Scientist: This site on an alphaproteobacterial N-acetylmuramoyl-L-alanine amidase mixes hydrophobic side chains with charges of both signs. How does a 76-residue minibinder satisfy both kinds of chemistry?

The target: MQFNTSYASSNYNDRPCDITHIVLHYTDLPTAADSIAILCDVKRQVSAHYLIDYDGSIYNLVPDEKRAWHAGVSTWQGRDNVNDYSIGIEIQNKGTLVTPVEPYAIEQMNALVKLLKYLTMLHNIQPHNIIGHSDVAPGRKIDPGEHFDWHWLKEKGFGKCLI

The starting binder: IDTDNNPAFQKFYKELQELLGKLGVPDDKIKKFASRFFKPPEFDKVYNELKKEYPGVDKKELLKAAKEFEKDLEKQ

In silico complex, binder last:
């Protein structure tokens, strides 16, 4: 699997436990360049492991074994601190910046499936443990948004809708 | 991208709650407007959108808050 590794974030620390989950986000920004600038800026104190650009290009910004800072205050199934045990994937999308919402490009969704196949095999992640930021931070975060097609992802063998 | 835990952002968001809350702007909308200032050249666009719906918005106070946010981000 090939990633663009030209940009690295230093916004990470050590994980206290194994990787068991993947959290999907949208960037809520106009371009991947804008997103990378924020995710790699030490002053912003935010990061993610991967970014999927509009054309389906995949950037790897933080090593998988490191704790990226993507989920914020979060809880999943009674377990806090979702950053500790999850990989964060940002999907480049304008999110709330535009009305009506801009759909995810098919190139992005196809790239996401390839990345999920790679990560679930590499880390032995259960396919149903792929969840949204809105699932782990309800009321606070809404990404990847209602325009993210969880049923399409289920048909590819991944995501919370499998169960 | 989740910037909610950024201390400069939390200070700025509180200031916008005071400025915009009294005009009846819902808090979820206030938070979305605040988030747009992480990318500096958005002030005029955000202000113009706000004044369309909320004509009482004080441009000078909003600009002052946005400049303080920029300054606080640079210090982190």
């Amino acid at each position: 699997m090939q990633f663009n590794t030209s940009y690295a974030s230093s916004n990470y620390n050590d994980r206290p436990c194994d990787i068991t989950h993947i959290v999907l986000h949208y960037t809520d920004l106009p371009t991947a360049a804008d997103s990378i600038a924020i995710l790699c800026d030490v002053k912003r104190q935010v990061s993610a492991h991967y970014l999927i650009d509009y054309d389906g290009s995949i950037y790897n910004l933080v090593p998988d074994e490191k704790r990226a800072w993507h989920a914020g205050v979060s809880t999943w199934q009674g377990r806090d601190n979702v950053n500790d045990y999850s990989i964060g994937i940002e999907i480049q999308n304008k999110g709330t910046l535009v009305t009506p919402v801009e759909p995810y490009a098919i190139e992005q969704m196809n790239a996401l499936v390839k990345l999920l196949k790679y990560l679930t095999m590499l880390h032995n992640i259960q396919p149903h443990n792929i969840i949204g930021h809105s699932d782990v931070a309800p009321g606070r975060k809404i990404d990847p948004g209602e325009h993210f097609d969880w049923h399409w992802l289920k048909e590819k063998g991944f995501g919370k809708c499998l169960i | 991208i989740d910037t909610d835990n950024n201390p400069a952002f939390q200070k700025f968001y509180k200031e916008l709650q005071e400025l915009l809350g009294k005009l009846g702007v819902p808090d979820d909308k206030i938070k979305k407007f605040a988030s747009r200032f992480f990318k500096p050249p958005e002030f005029d666009k955000v202000y113009n959108e706000l004044k369309k719906e909320y004509p009482g918005v004080d441009k000078k106070e909003l600009l002052k808050a946005a400049k303080e946010f920029e300054k606080d981000l640079e210090k982190q």

Colleague: All structures and outcomes here are computed from modelled interfaces, not measured. Each trial is compared with the template, the best design so far.

Scientist: Take Asp2Trp. Binder loop residue Asp2 hydrogen-bonds to target His133, packs against it and Lys141, and salt-bridges Arg140. The predicted effect?

Colleague: Decline. No reliable pose emerges, probably because a bulky, neutral indole cannot replace the carboxylate.

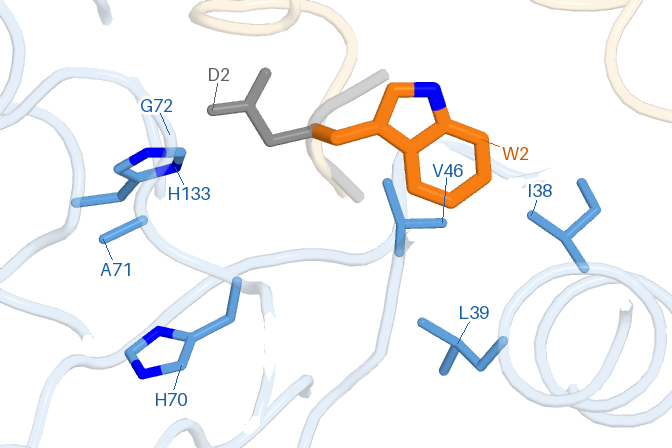
Asp2Trp near target His70 and His133, with the old side chain gray, the new orange and target residues blue. The close-ups each come from a single predicted structure, whose polar contacts are dashed; the discussion ignores those that don't recur across predictions.

Scientist: Next, Ile1Asp with Lys39Phe. Ile1 packs against target Thr27, Ser35, Leu39 and Val46, its backbone hydrogen-bonding to Tyr26 and Glu90. Binder Lys39, in helix 2, salt-bridges target Asp34. Stronger, weaker or unchanged?

Colleague: Weaker, by prediction, with no dependable pose. Charge in Ile1's largely nonpolar surroundings may be costly, but either mutation could be responsible.

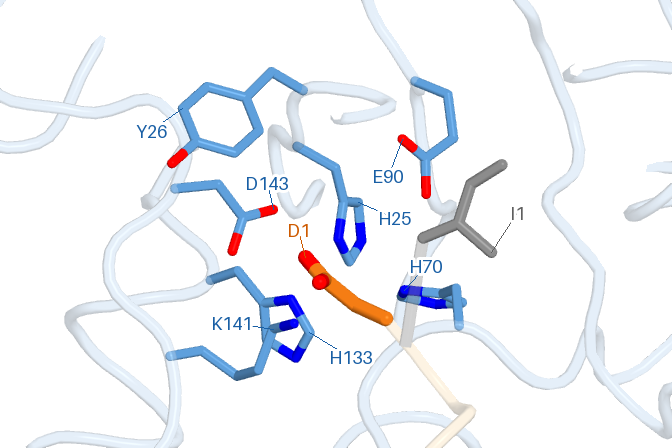
Ile1Asp, laid onto the earlier pose, near target Tyr26, His70 and Glu90.

Scientist: Would Lys39Leu, changing only that partner of target Asp34, destabilise the complex?

Colleague: No, it is predicted to stabilise it, and becomes the template. The leucine packs against target Leu29, Asp34 and Ile38, while binder Lys32 gains a hydrogen bond to target Thr96's backbone. Hydrophobic packing apparently outweighs the salt bridge here.

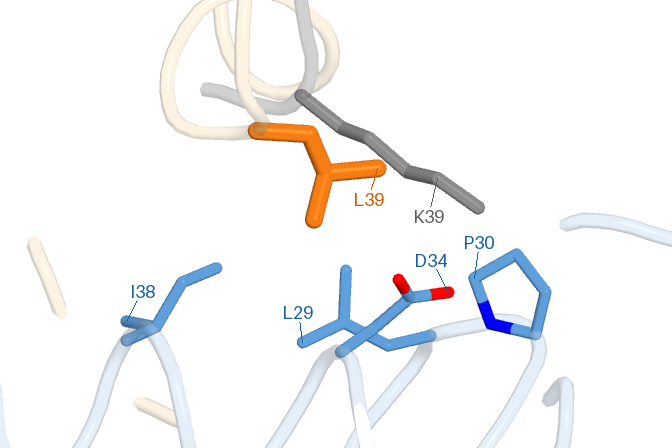
Lys39Leu beside target Leu29, Asp34 and Ile38.

Scientist: Your verdict on Asp2Thr, at the contact with target His133 and Arg140: help, hindrance or neither?

Colleague: A predicted hindrance, leaving the pose uncertain. Threonine is small and polar, so the missing charge may matter more than bulk.

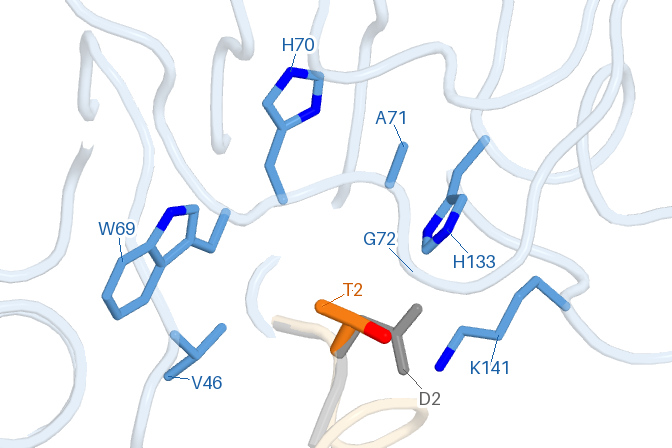
Asp2Thr near target His70, His133 and Lys141.

Scientist: Does Lys32Arg with Leu73Asp gain binding? Lys32, in helix 2, contacts target Thr96; Leu73, in helix 4, grazes target Lys43 and Arg44.

Colleague: No, predicted binding drops. Without a trustworthy pose, contacts cannot say which mutation is responsible.

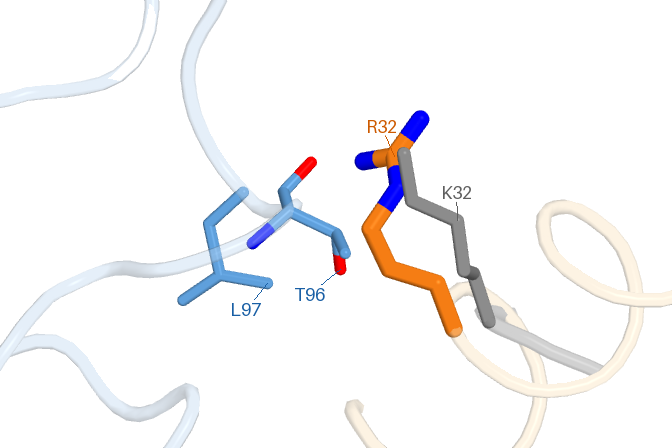
Lys32Arg beside target Thr96 and Leu97.

Scientist: Pro40Lys changes a binder loop residue with no lasting target contact. One word?

Colleague: Improvement, predicted to be large, so it joins the template. Lys40 salt-bridges target Asp34, which binder Leu39 stops touching. Binder Asn6, Arg36 and Leu73 also gain contacts with target Lys43, Leu97 and Arg44, respectively. The design plausibly benefits from regaining the charge pair while keeping the leucine.

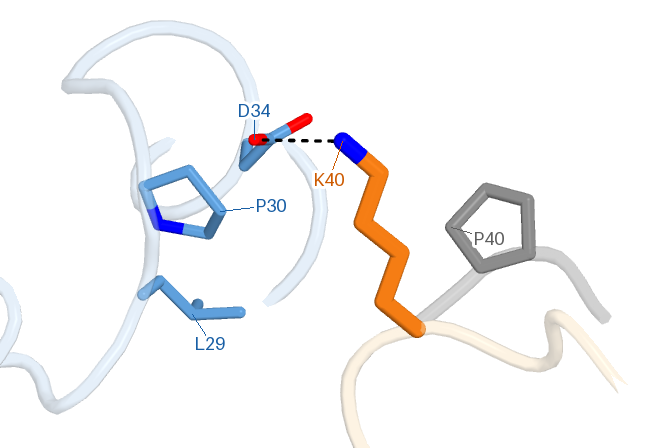
Pro40Lys, with the old binder laid onto the new pose, near target Leu29, Pro30 and Asp34.

Scientist: How would you sort Asp2Glu with Glu74Lys? Asp2 engages target His133 and Arg140; Glu74, in helix 4, currently just brushes target Lys43.

Colleague: Essentially no predicted change, so the template stays. Glu2 keeps both interactions and packs against target Ala71 and Gly72, while Lys74 remains peripheral. Either acid seems workable at position 2, though the mutations could offset each other.

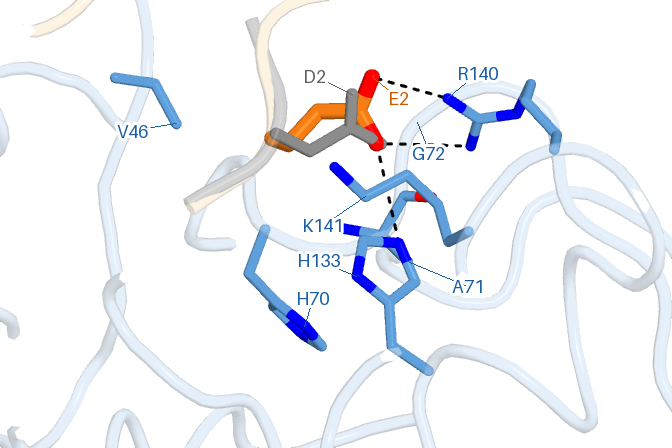
Asp2Glu among target Ala71, Gly72, His133 and Arg140.

Scientist: Would Leu19Lys with Asp44Glu destabilise the complex? These sit in binder helices 1 and 3, neither steadily touching the target.

Colleague: No, the model favors a more stable complex, and both carry forward. Neither new residue makes steady target contact, so the interface doesn't explain it.

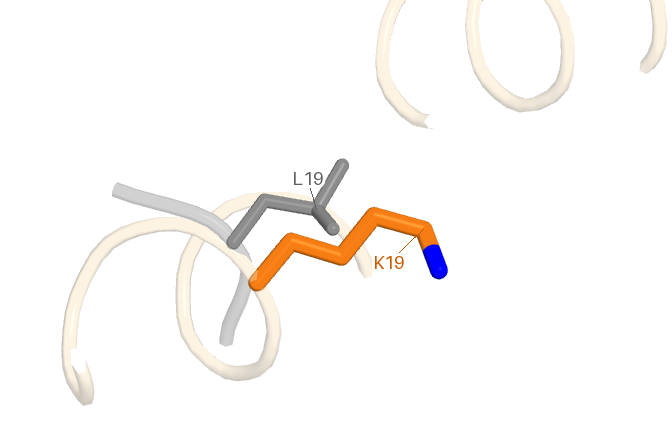
Leu19Lys, with no target residue close enough to draw.

Scientist: In this template, Glu74 packs against and salt-bridges target Lys43. Does Glu74Tyr help or hinder?

Colleague: It is predicted to hinder. Tyrosine keeps the packing but loses the bridge, and binder Gln76 loses its hydrogen bond to Lys43's backbone. Those polar contacts probably matter in this template.

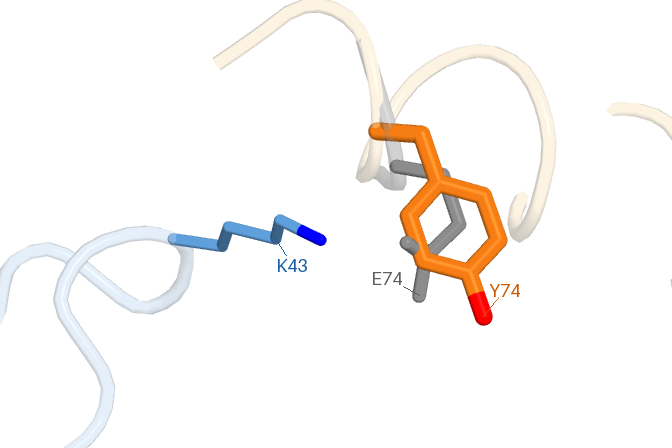
Glu74Tyr beside target Lys43.

Scientist: Is Lys32Pro a gain-of-binding mutation? Lys32 packs against target Thr96 and hydrogen-bonds to its backbone.

Colleague: No, it loses modelled binding. Pro32 has no steady target contact, and binder Leu39 leaves target Ile38. Proline may also distort helix 2.

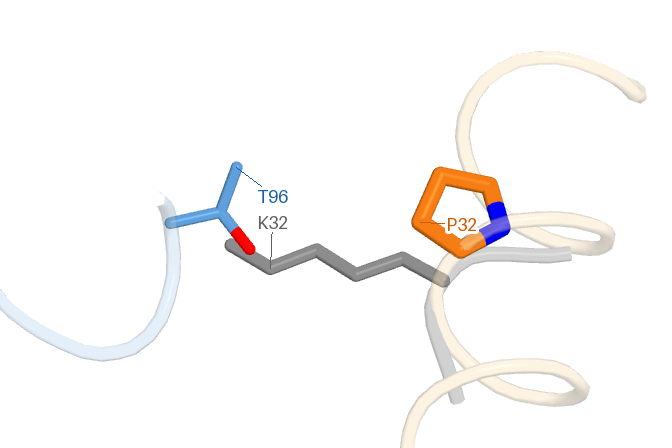
Lys32Pro near target Thr96.

Scientist: Now Leu20Ala with Gln76Leu. Leu20, in helix 1, has no stable target contact; terminal Gln76 hydrogen-bonds to target Lys43's backbone. In a word?

Colleague: Improvement, as computed, and both enter the template. Leu76 packs against Lys43, perhaps suiting its aliphatic stem, although binder Leu39 and Glu74 lose some packing. Ala20 stays off the interface, but credit cannot be divided.

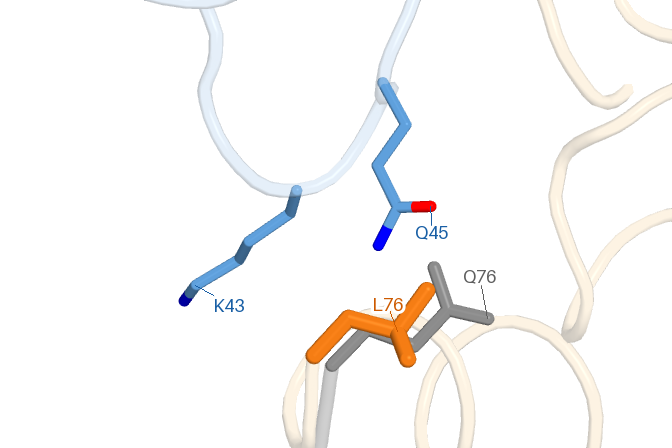
Gln76Leu near target Lys43 and Gln45.

Scientist: Leu39Lys with Lys40Leu swaps binder neighbors. Both pack against target Leu29, and Lys40 also touches Pro30 and salt-bridges Asp34. Stronger, weaker or unchanged?

Colleague: Predicted weaker. Lys39 finds target Asp28 and Leu40 retains the packing, but the Asp34 bridge disappears and binder Ile1 loses target Ile38. Where the charge sits seems to matter.

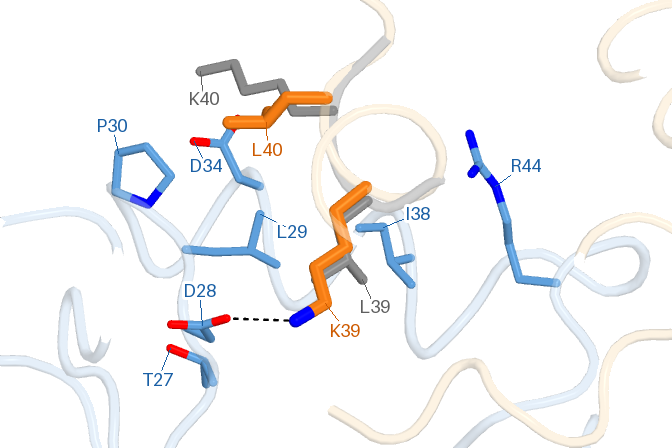
Leu39Lys and Lys40Leu near target Asp28, Leu29, Pro30 and Asp34.

Scientist: Would Asp2Leu, replacing the partner of target His133 and Arg140, destabilise the complex?

Colleague: Yes, severely, in the prediction. Leu2 packs against target Val46, His70, Ala71 and Gly72, which apparently cannot repay the lost hydrogen bond and salt bridge.

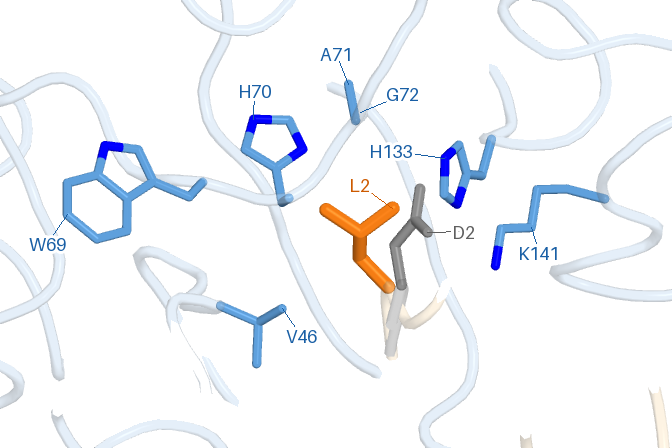
Asp2Leu among target Val46, His70, Ala71 and Gly72.

Scientist: Your verdict on Asp4Glu with Glu74Ile? Binder loop residue Asp4 salt-bridges target Arg140, and Glu74 does likewise with Lys43.

Colleague: A large predicted hindrance. Glu4 keeps its bridge, whereas Ile74 hardly reaches Lys43. That loss is a plausible cause, echoing Glu74Tyr, but the longer acid at position 4 could contribute.

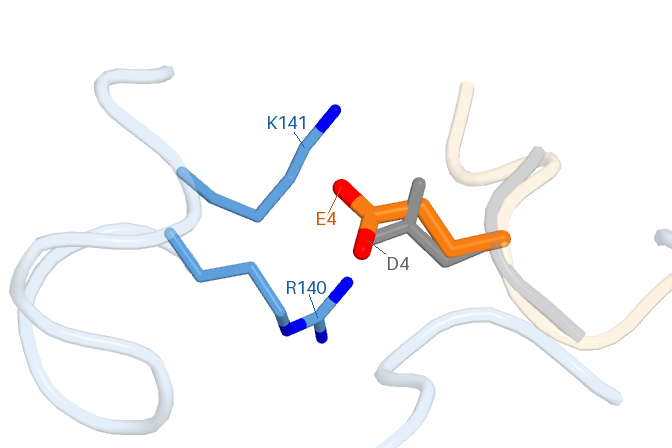
Asp4Glu beside target Arg140 and Lys141.

Scientist: Does Asp2Trp with Phe38Ile gain binding? Asp2 holds target His133 and Arg140; Phe38, in helix 2, packs against target Arg44 and hydrogen-bonds to it through the backbone.

Colleague: No, predicted binding falls sharply, with no credible pose. Asp2Trp already scores a decline alone, so Phe38Ile's share is unclear.

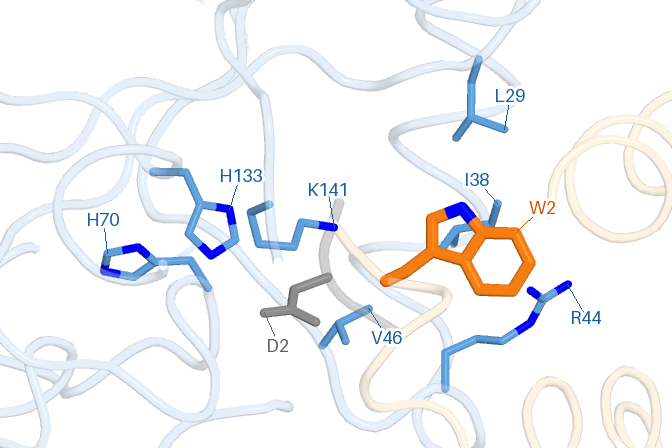
Asp2Trp near target Val46, His70, His133 and Lys141.

Scientist: A verdict on Ile1Val with Lys40Arg? Ile1 packs against target Thr27, Ser35, Ile38, Leu39 and Val46; Lys40 salt-bridges Asp34.

Colleague: Decline, predicted to be steep. Val1 keeps its backbone hydrogen bonds but loses target Ser35, Ile38 and Leu39. Arg40 still packs against target Leu29 and Pro30, without the bridge. Either loss could explain it.

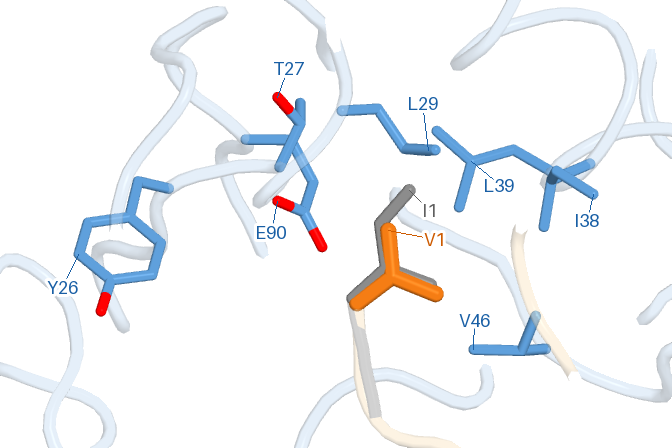
Ile1Val among target Thr27, Ile38, Leu39 and Val46.

Scientist: Where does Ile1Tyr with Asp4Trp fall? Ile1 occupies that same pocket, and Asp4 pairs with target Arg140.

Colleague: Much weaker in the prediction, with no convincing pose. Tyrosine may crowd the pocket and tryptophan cannot form the salt bridge, but their effects aren't separated.

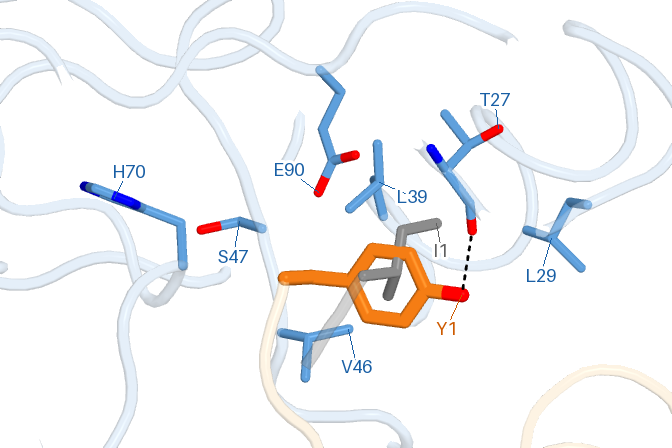
Ile1Tyr near target Thr27, Leu39, Val46 and Glu90.

Scientist: Which design comes out best?

Colleague: The template carrying Leu19Lys, Leu20Ala, Lys39Leu, Pro40Lys, Asp44Glu and Gln76Leu. Its modelled interface is confident, and it is predicted to bind far better than the start.

Its sequence: IDTDNNPAFQKFYKELQEKAGKLGVPDDKIKKFASRFFLKPEFEKVYNELKKEYPGVDKKELLKAAKEFEKDLEKL

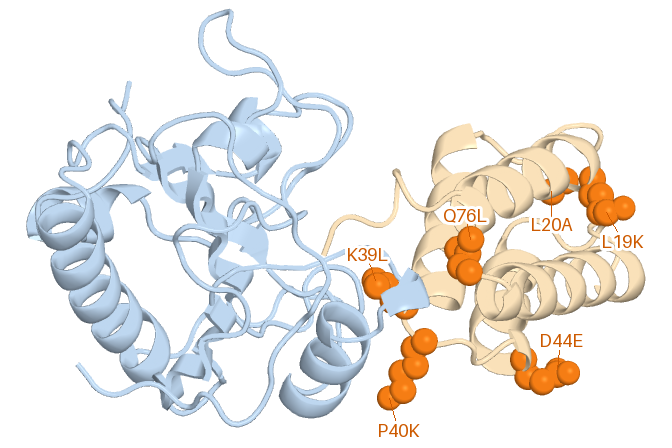
The final complex, target pale blue and binder pale orange, with side chains that differ from the start as orange spheres.

Scientist: So what does this target want?

Colleague: The predictions favor acids at binder positions 2 and 4, facing target Arg140, with position 2 also hydrogen-bonding to His133. They favor isoleucine at position 1 in the pocket by target Ile38, Leu39 and Val46, though its replacements are never isolated. Leucine at 39 suits target Leu29, and lysine at 40 pairs with Asp34. Around target Lys43 and Arg44, the best design uses Glu74 for charge, Asn6 for hydrogen bonds, and Phe38, Leu73 and Leu76 for packing.

The predictions argue against uncharged residues at position 2, proline at 32, swapping residues 39 and 40, and giving up Glu74's salt bridge once it has formed.